# An antibody Fv against a Nostocales BrnT family toxin

The binder covered a mixed surface on this BrnT family toxin from Nostocales: strands bearing aromatic and aliphatic side chains, a loop rich in acidic residues, and a helix near the C-terminus. All structures and outcomes here were computed predictions, untested by experiment.

Target sequence: MSELRFEWDERKAKSNEQKHGVSFNEAETVFYDENARLLYDPEHSLEEDRYILLGMSASLRLLLVCHLYQESQEVIRIISARKATKREHQQYQSFLS

Starting design: VH: EVQLQESGPSLVKPSQTLSLTCSVTGDSISGGIWSWIRKFPGNKLEYMGYIEIYGGTVYHPSLKSRISITRDTSKNQYYLQLNSVTTEDTATYYCARDILDYWGQGTSVTVSS VL: DIVLTQSPATLSVTPGDSVSLSCRASQSVDSYLHWYQQKSHESPRLLIKYANRLNSGIPSRFSGSGSGTDFTLSINSVETEDFGMYFCQQWFGAIPTFGGGTKLEIK

Co-folded model of the target and the binder:
Amino acid sequence: MSELRFEWDERKAKSNEQKHGVSFNEAETVFYDENARLLYDPEHSLEEDRYILLGMSASLRLLLVCHLYQESQEVIRIISARKATKREHQQYQSFLS
Amino acid sequence: EVQLQESGPSLVKPSQTLSLTCSVTGDSISGGIWSWIRKFPGNKLEYMGYIEIYGGTVYHPSLKSRISITRDTSKNQYYLQLNSVTTEDTATYYCARDILDYWGQGTSVTVSS
Amino acid sequence: DIVLTQSPATLSVTPGDSVSLSCRASQSVDSYLHWYQQKSHESPRLLIKYANRLNSGIPSRFSGSGSGTDFTLSINSVETEDFGMYFCQQWFGAIPTFGGGTKLEIK
């Protein structure tokens, strides 16, 4: 992954940072973690094929990043981001094997 | 309706490269996770690896040195290459989507001299 | 590797019986466990996703339960079309793994 393009709604970014303590600028850095993995989580019926990325940010925090991939434009749209739970930390450790 | 179909040779000689194609209709391979799985004689299933929406790949550790999964999004196809095959690679090979909710019909591959 | 152990290896039943199939994981997989049916000469078919969610098009006589390490697939009143192999599969880790399977056969 040499070059990735990101976009987001600035109002959502601000509210996400207030709610979760995670900026979308930090969230995009998770996409460069070679150990990050996509999770398919159907807890919510997601429109537009939403994906969850579990991985380490450049600030060394383990995050879950909910996003869309807009194929025609090759752009990642970040929807939300939060810190990983203890259980998600354990899941991430299995990626490092 | 989503459909996956494997294609490729049914017979491969030892030390050669096994090359398979998965053709997908009813869904775009630019989204999701696209897997290869094989079933050995005796009903043992082995997950081989996947390619995901960003072109990243993850492989089973035992295959990592000789497996390659690639894709052509313009053809809506993804591919398996398995180098240096032996008779132990004789299996039915499947392609599958996402959490493995849709599977191809499978293609039987025999590795024999 | 997360090892999934299925028991019993074979289960012989008469149509109309209710049965339970076990899958045990070597470490917690949370709810990231799925159940598949595979009949002779067919591809696997997803029955239950995420431990207890019935996949679209699957009869309601199938159900799943459990979390963590111990999981159960239940078939209420087995029908003749239910005979075949059943596999559990986890995707908590980097790659999924499969159980060895339970063969459900007619008595």
């Amino acid at each position: 992954m040499s070059e990735l393009r990101f976009e987001w709604d600035e109002r959502k970014a601000k509210s996400n940072e207030q709610k979760h303590g995670v900026s979308f600028n930090e969230a995009e850095t998770v996409f460069y973690d070679e150990n990050a993995r996509l999770l398919y989580d159907p807890e919510h019926s997601l429109e537009e094929d939403r994906y969850i990325l579990l991985g380490m940010s450049a600030s060394l925090r383990l995050l879950l990043v909910c996003h869309l991939y807009q194929e025609s434009q090759e752009v990642i749209r970040i929807i939300s981001a939060r810190k990983a739970t203890k259980r998600e930390h354990q899941q991430y450790q299995s990626f490092l094997s | 309706e989503v459909q996956l179909q494997e294609s490729g040779p049914s017979l491969v000689k030892p030390s050669q490269t096994l090359s398979l194609t998965c053709s997908v209709t009813g869904d775009s391979i630019s989204g999701g996770i696209w897997s290869w799985i094989r079933k050995f004689p005796g009903n043992k299933l082995e997950y081989m690896g996947y390619i995901e929406i960003y072109g990243g790949t993850v492989y089973h550790p035992s295959l990592k040195s000789r497996i390659s999964i690639t894709r052509d999004t313009s053809k809506n196809q993804y591919y398996l290459q398995l180098n240096s095959v032996t008779t132990e690679d004789t299996a039915t090979y499947y392609c599958a989507r996402d959490i493995l909710d849709y599977w191809g019909q499978g293609t039987s591959v025999t590795v024999s001299s | 590797d997360i090892v999934l152990t299925q028991s019993p290896a074979t289960l012989s039943v008469t149509p109309g019986d209710s049965v339970s199939l076990s899958c045990r994981a070597s470490q917690s997989v949370d709810s990231y466990l799925h159940w598949y049916q595979q009949k002779s000469h067919e591809s696997p078919r997803l029955l239950i996703k995420y431990a207890n969610r019935l996949n679209s098009g699957i009869p309601s006589r199938f159900s799943g339960s459990g979390s963590g390490t111990d999981f159960t697939l239940s078939i209420n009143s087995v029908e003749t079309e239910d005979f075949g192999m059943y596999f559990c599969q986890q995707w908590f880790g980097a790659i999924p793994t499969f159980g060895g399977g339970t063969k459900l056969e007619i008595k």

Binder residues carry H: or L: for the heavy or light chain, and target residues have no prefix. Numbering is sequential along each chain.

## Valine in place of L:Tyr50, lysine in place of L:Arg53

In CDR-L2, L:Tyr50 rested on Pro42, while L:Arg53 hydrogen-bonded to that proline's backbone and formed a salt bridge with Glu43. In predicted binding, the mutant was neither a gain nor a loss, and the starting sequence remained the working design. Valine touched Tyr40 and Pro42, but lysine only grazed Pro42, so new packing may have offset lost polar contacts.

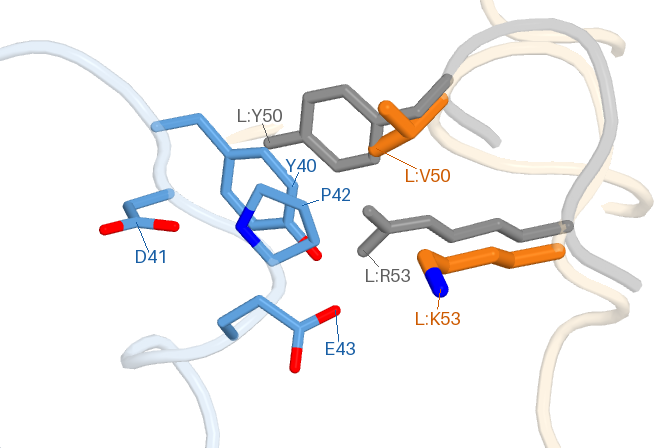
Valine in place of L:Tyr50 and lysine in place of L:Arg53, with old side chains gray, new ones orange, and target Tyr40 to Glu43 blue. These views use one predicted model apiece and draw its polar contacts as dashes; the text counts only contacts that most of the models share.

## Lysine in place of H:Thr57, phenylalanine in place of L:Tyr50

H:Thr57 in CDR-H2 had no stable target contact, and L:Tyr50 lay against Pro42. With these mutations, predicted binding went up, and both were kept. Phenylalanine packed against Tyr40 as well as Pro42, while lysine found no steady partner. The ring's packing was a plausible cause, though neither mutation was tested alone.

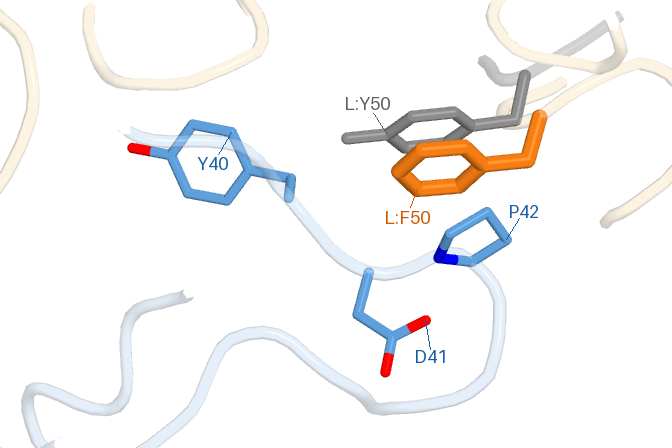
Phenylalanine in place of L:Tyr50, beside Tyr40, Asp41 and Pro42.

## Arginine in place of H:Ile29

H:Ile29 in CDR-H1 made no lasting contact with the target. Following this mutation, the binder was predicted to bind more strongly, and arginine joined the working design. It reached Asp49, and H:Glu52 gained a hydrogen bond to the Leu38 backbone. A long, positive side chain probably suited this acidic stretch.

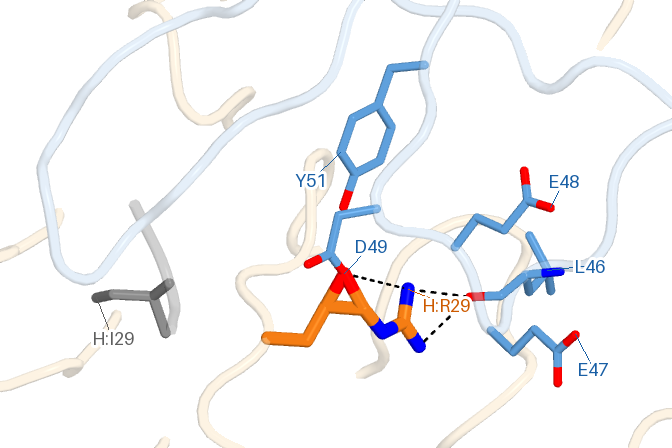
Arginine in place of H:Ile29 near Asp49 and Tyr51, with the old binder laid onto the new pose.

## Arginine in place of H:Tyr54, leucine in place of L:Phe92

H:Tyr54 in CDR-H2 sat among Phe31, Leu38, Tyr69 and Ile76 and hydrogen-bonded to His67. L:Phe92 in CDR-L3 touched Arg87 and Gln91. Modelled binding was reduced, and the pair was dropped. Arginine turned to backbone groups of Phe31, Asp33 and Ala36, while leucine touched Gln91 without the former backbone hydrogen bond. Putting a charge in a largely hydrophobic pocket may have contributed.

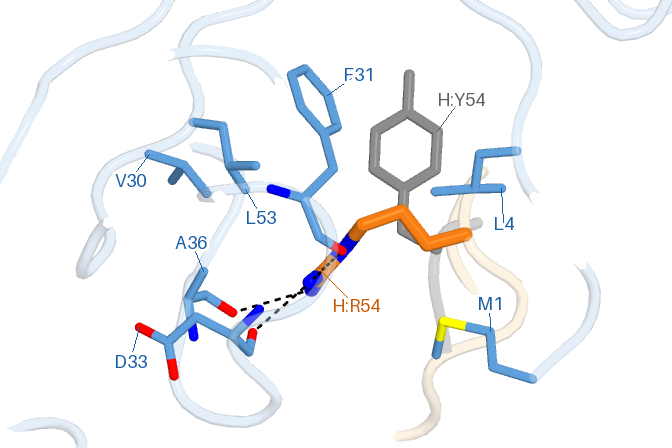
Arginine in place of H:Tyr54, with Phe31, Asp33, Ala36 and Leu53.

## Threonine in place of H:Lys57, tyrosine in place of L:Phe50

H:Lys57 now brushed Arg37, and L:Phe50 lay on Tyr40 and Pro42. Restoring the original residues was a predicted regression, so the working design stood. Threonine had no steady contact, and tyrosine traded Pro42 packing for a hydrogen bond to the Tyr40 backbone. This supported the lysine and phenylalanine pair without separating their effects.

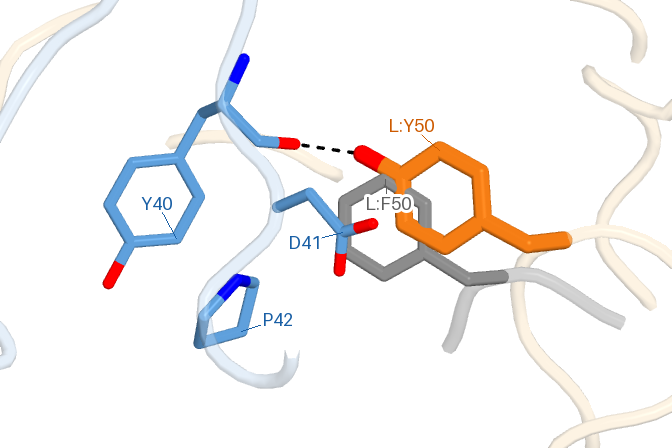
Tyrosine in place of L:Phe50, beside Tyr40, Asp41 and Pro42.

## Valine in place of L:Phe92, asparagine in place of L:Gly93

L:Phe92 leaned on Arg87 and Gln91, while L:Gly93 skimmed Ser94 and Phe95. In computed binding, the mutant improved on the working design and replaced it. Valine kept the backbone hydrogen bond to Gln91, and both asparagine and neighbouring L:Ala94 packed against Ser94. Redistributing bulk may have seated CDR-L3 better on the helix.

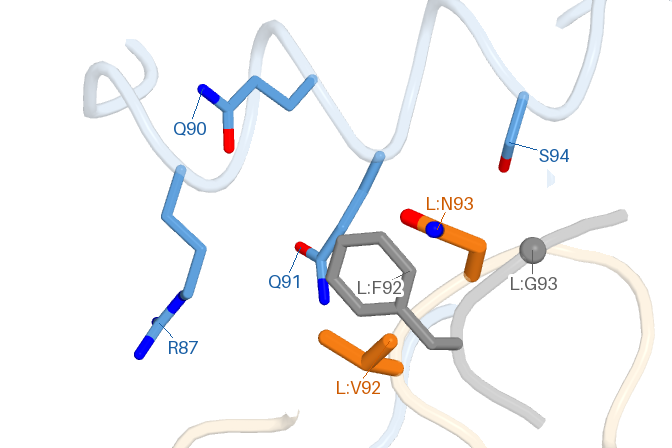
Valine in place of L:Phe92 and asparagine in place of L:Gly93, with Arg87, Gln90, Gln91 and Ser94.

## Isoleucine in place of H:Arg29, threonine in place of H:Lys57

At this stage H:Arg29 formed a salt bridge with Asp49, and the H:Lys57 backbone hydrogen-bonded to Arg37. With both reverted, predicted binding went down, and neither reversion was kept. Threonine preserved the backbone bond, but isoleucine lost touch with the target, making the missing charge pair the likelier cause.

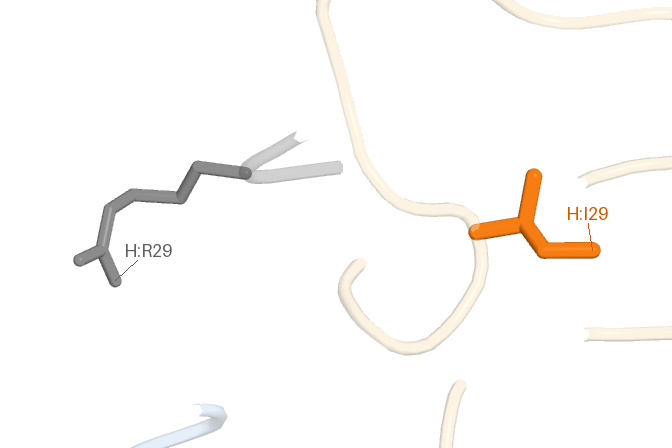
Isoleucine in place of H:Arg29, with the old binder laid onto the new pose.

## Tryptophan in place of H:Tyr54

H:Tyr54 occupied the pocket formed by Phe31, Leu38, His67, Tyr69 and Ile76. The mutant was expected to bind more weakly, so tyrosine stayed. Tryptophan touched the same residues and also hydrogen-bonded to His67, so the contacts did not explain the loss.

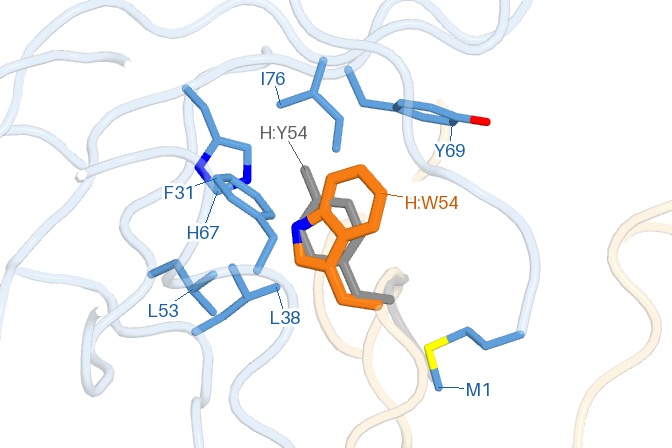
Tryptophan in place of H:Tyr54, among Phe31, Leu38, His67, Tyr69 and Ile76.

## Isoleucine in place of H:Val58

H:Val58 in CDR-H2 packed against Arg37. Following the mutation, modelled binding was enhanced, and isoleucine was carried forward. It made only glancing contact with Arg37 and Phe95, which offered no clear reason for the gain.

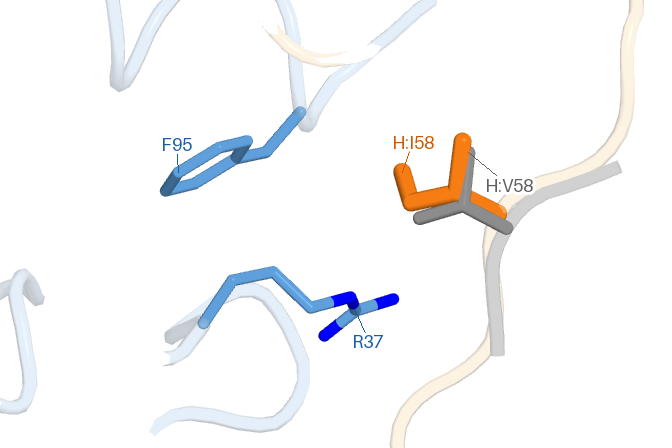
Isoleucine in place of H:Val58, near Arg37 and Phe95.

## Valine in place of H:Ile33

H:Ile33 in CDR-H1 touched Leu38 and Tyr40, and its backbone hydrogen-bonded to Tyr40. The mutation brought no real change in predicted binding and was not adopted. Valine made the same contacts, suggesting that isoleucine's extra carbon added little.

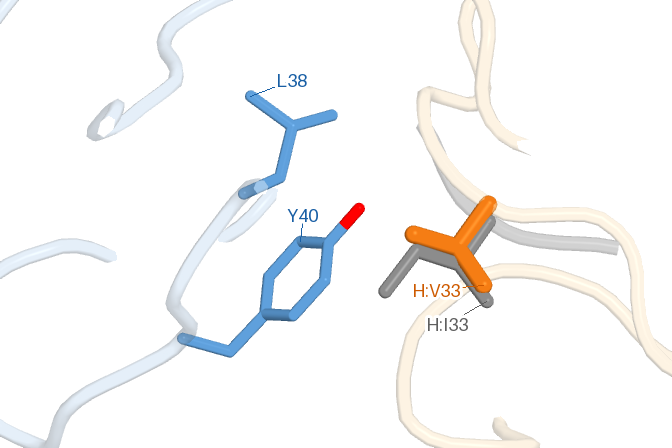
Valine in place of H:Ile33, beside Leu38 and Tyr40.

## Tyrosine in place of L:Phe50, tryptophan in place of L:Val92

L:Phe50 covered Tyr40, Asp41 and Pro42, while L:Val92 met Arg87 and bonded through its backbone to Gln91. In predicted binding, this was a step backward, and the mutant was set aside. Tyrosine again bonded to the Tyr40 backbone and tryptophan spread over Arg87, Gln90 and Gln91, but H:Ile33 lost its hold on Tyr40. Either larger side chain could have disturbed the fit there.

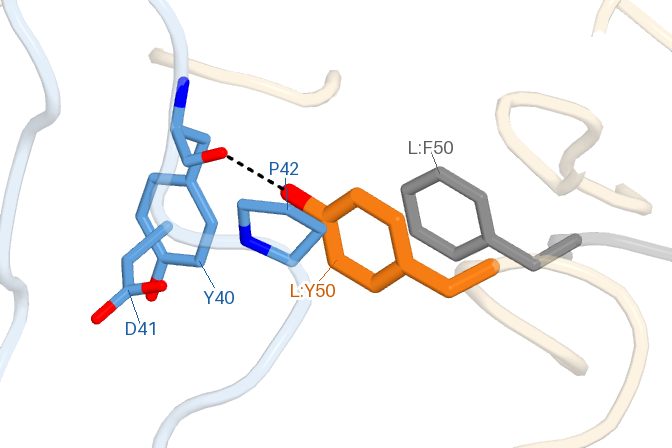
Tyrosine in place of L:Phe50, with Tyr40, Asp41 and Pro42.

## Tyrosine in place of H:Gly31

H:Gly31 in CDR-H1 only just reached Tyr51. With tyrosine there, computed binding fell sharply, and glycine was retained. The ring contacted Leu38, Tyr51, His67 and Tyr69, but the binder shifted, losing packing on Arg37 and the H:Ile33 hydrogen bond to Tyr40. The original pose apparently had no room for it.

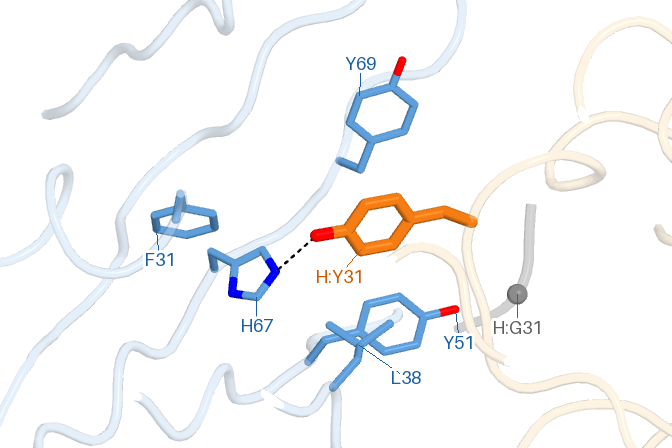
Tyrosine in place of H:Gly31 near Leu38, Tyr51, His67 and Tyr69, with the old binder laid onto the new pose.

## Alanine in place of L:Ser28, threonine in place of L:Ala94

L:Ser28 in CDR-L1 grazed Arg87. L:Ala94 nestled against Ser94 and Phe95, with a backbone hydrogen bond to Ser94. The mutant was predicted to bind far more weakly and was discarded. The new alanine had no stable contact, and threonine only skimmed the helix. Its branched side chain may have prevented a close approach, although the two mutations were not separated.

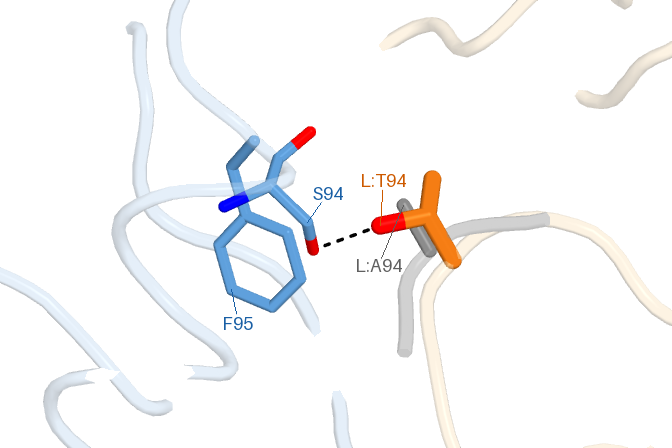
Threonine in place of L:Ala94, beside target Ser94 and Phe95.

## Glycine in place of L:Tyr32

L:Tyr32 in CDR-L1 rested on Asp41. Following the mutation, modelled binding was greatly reduced, so tyrosine remained. Glycine made no steady contact, L:Phe50 lost Asp41, and L:Ala94 no longer packed against Ser94. The ring probably supported neighbouring loops as well as touching the target.

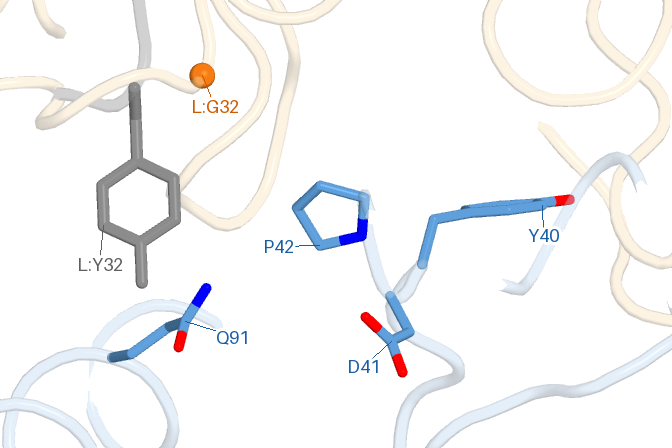
Glycine in place of L:Tyr32, near Tyr40, Asp41, Pro42 and Gln91.

## Alanine in place of H:Ile58, lysine in place of L:Tyr32

H:Ile58 lightly touched Arg37 and Phe95, and L:Tyr32 lay against Asp41. The pair was a large regression in predicted binding and was not kept. Alanine lost contact, and lysine merely brushed Gln91 instead of pairing with Asp41. Losing the tyrosine ring may again have been costly, though alanine could have contributed too.

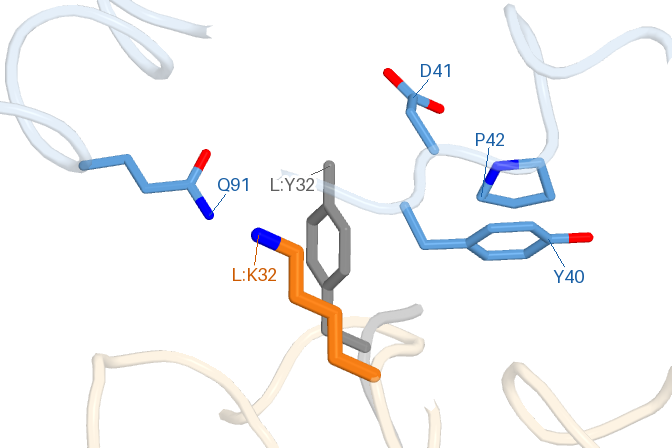
Lysine in place of L:Tyr32, near Tyr40, Asp41, Pro42 and Gln91.

## The final design and what the target favored

The best design carried H:Arg29, H:Lys57, H:Ile58, L:Phe50, L:Val92 and L:Asn93. It was predicted to bind far better than the start, with a confidently modelled interface.

Final design: VH: EVQLQESGPSLVKPSQTLSLTCSVTGDSRSGGIWSWIRKFPGNKLEYMGYIEIYGGKIYHPSLKSRISITRDTSKNQYYLQLNSVTTEDTATYYCARDILDYWGQGTSVTVSS VL: DIVLTQSPATLSVTPGDSVSLSCRASQSVDSYLHWYQQKSHESPRLLIKFANRLNSGIPSRFSGSGSGTDFTLSINSVETEDFGMYFCQQWVNAIPTFGGGTKLEIK

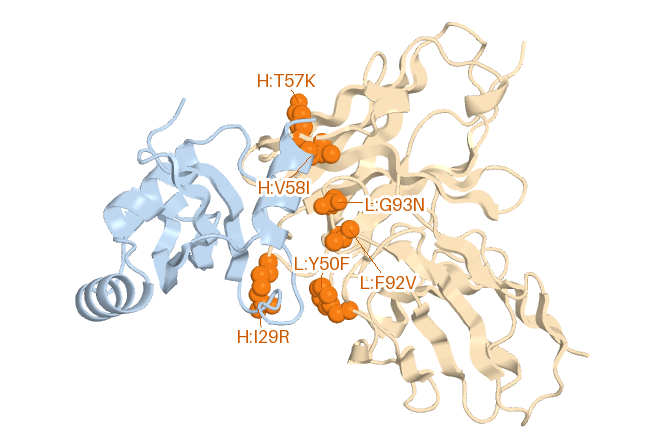
The final complex, with the target pale blue, the binder pale orange, and side chains that differ from the start as orange spheres.

On the heavy chain, the predictions favored tyrosine at H:54 in the hydrophobic pocket by His67, arginine at H:29 facing Asp49, and isoleucine at H:58. Either isoleucine or valine served at H:33, over Leu38 and Tyr40.

On the light chain, they favored the rings of L:Tyr32 and L:Phe50 against the loop from Tyr40 to Pro42, and compact L:Val92, L:Asn93 and L:Ala94 along the helix. L:Phe50 was favored together with H:Lys57, and L:Val92 together with L:Asn93. Salt bridges from L:Asp30 to Arg87, L:Arg53 to Glu43 and H:Arg71 to Glu71 also featured, though none was tested alone.

The predictions argued against a bulky residue at H:31, tryptophan at H:54 and removal of the L:Tyr32 ring. Paired mutations also cast doubt on arginine at H:54 and threonine at L:94. Extra contacts from a larger side chain did not help when existing ones around Arg37 and Tyr40 were lost.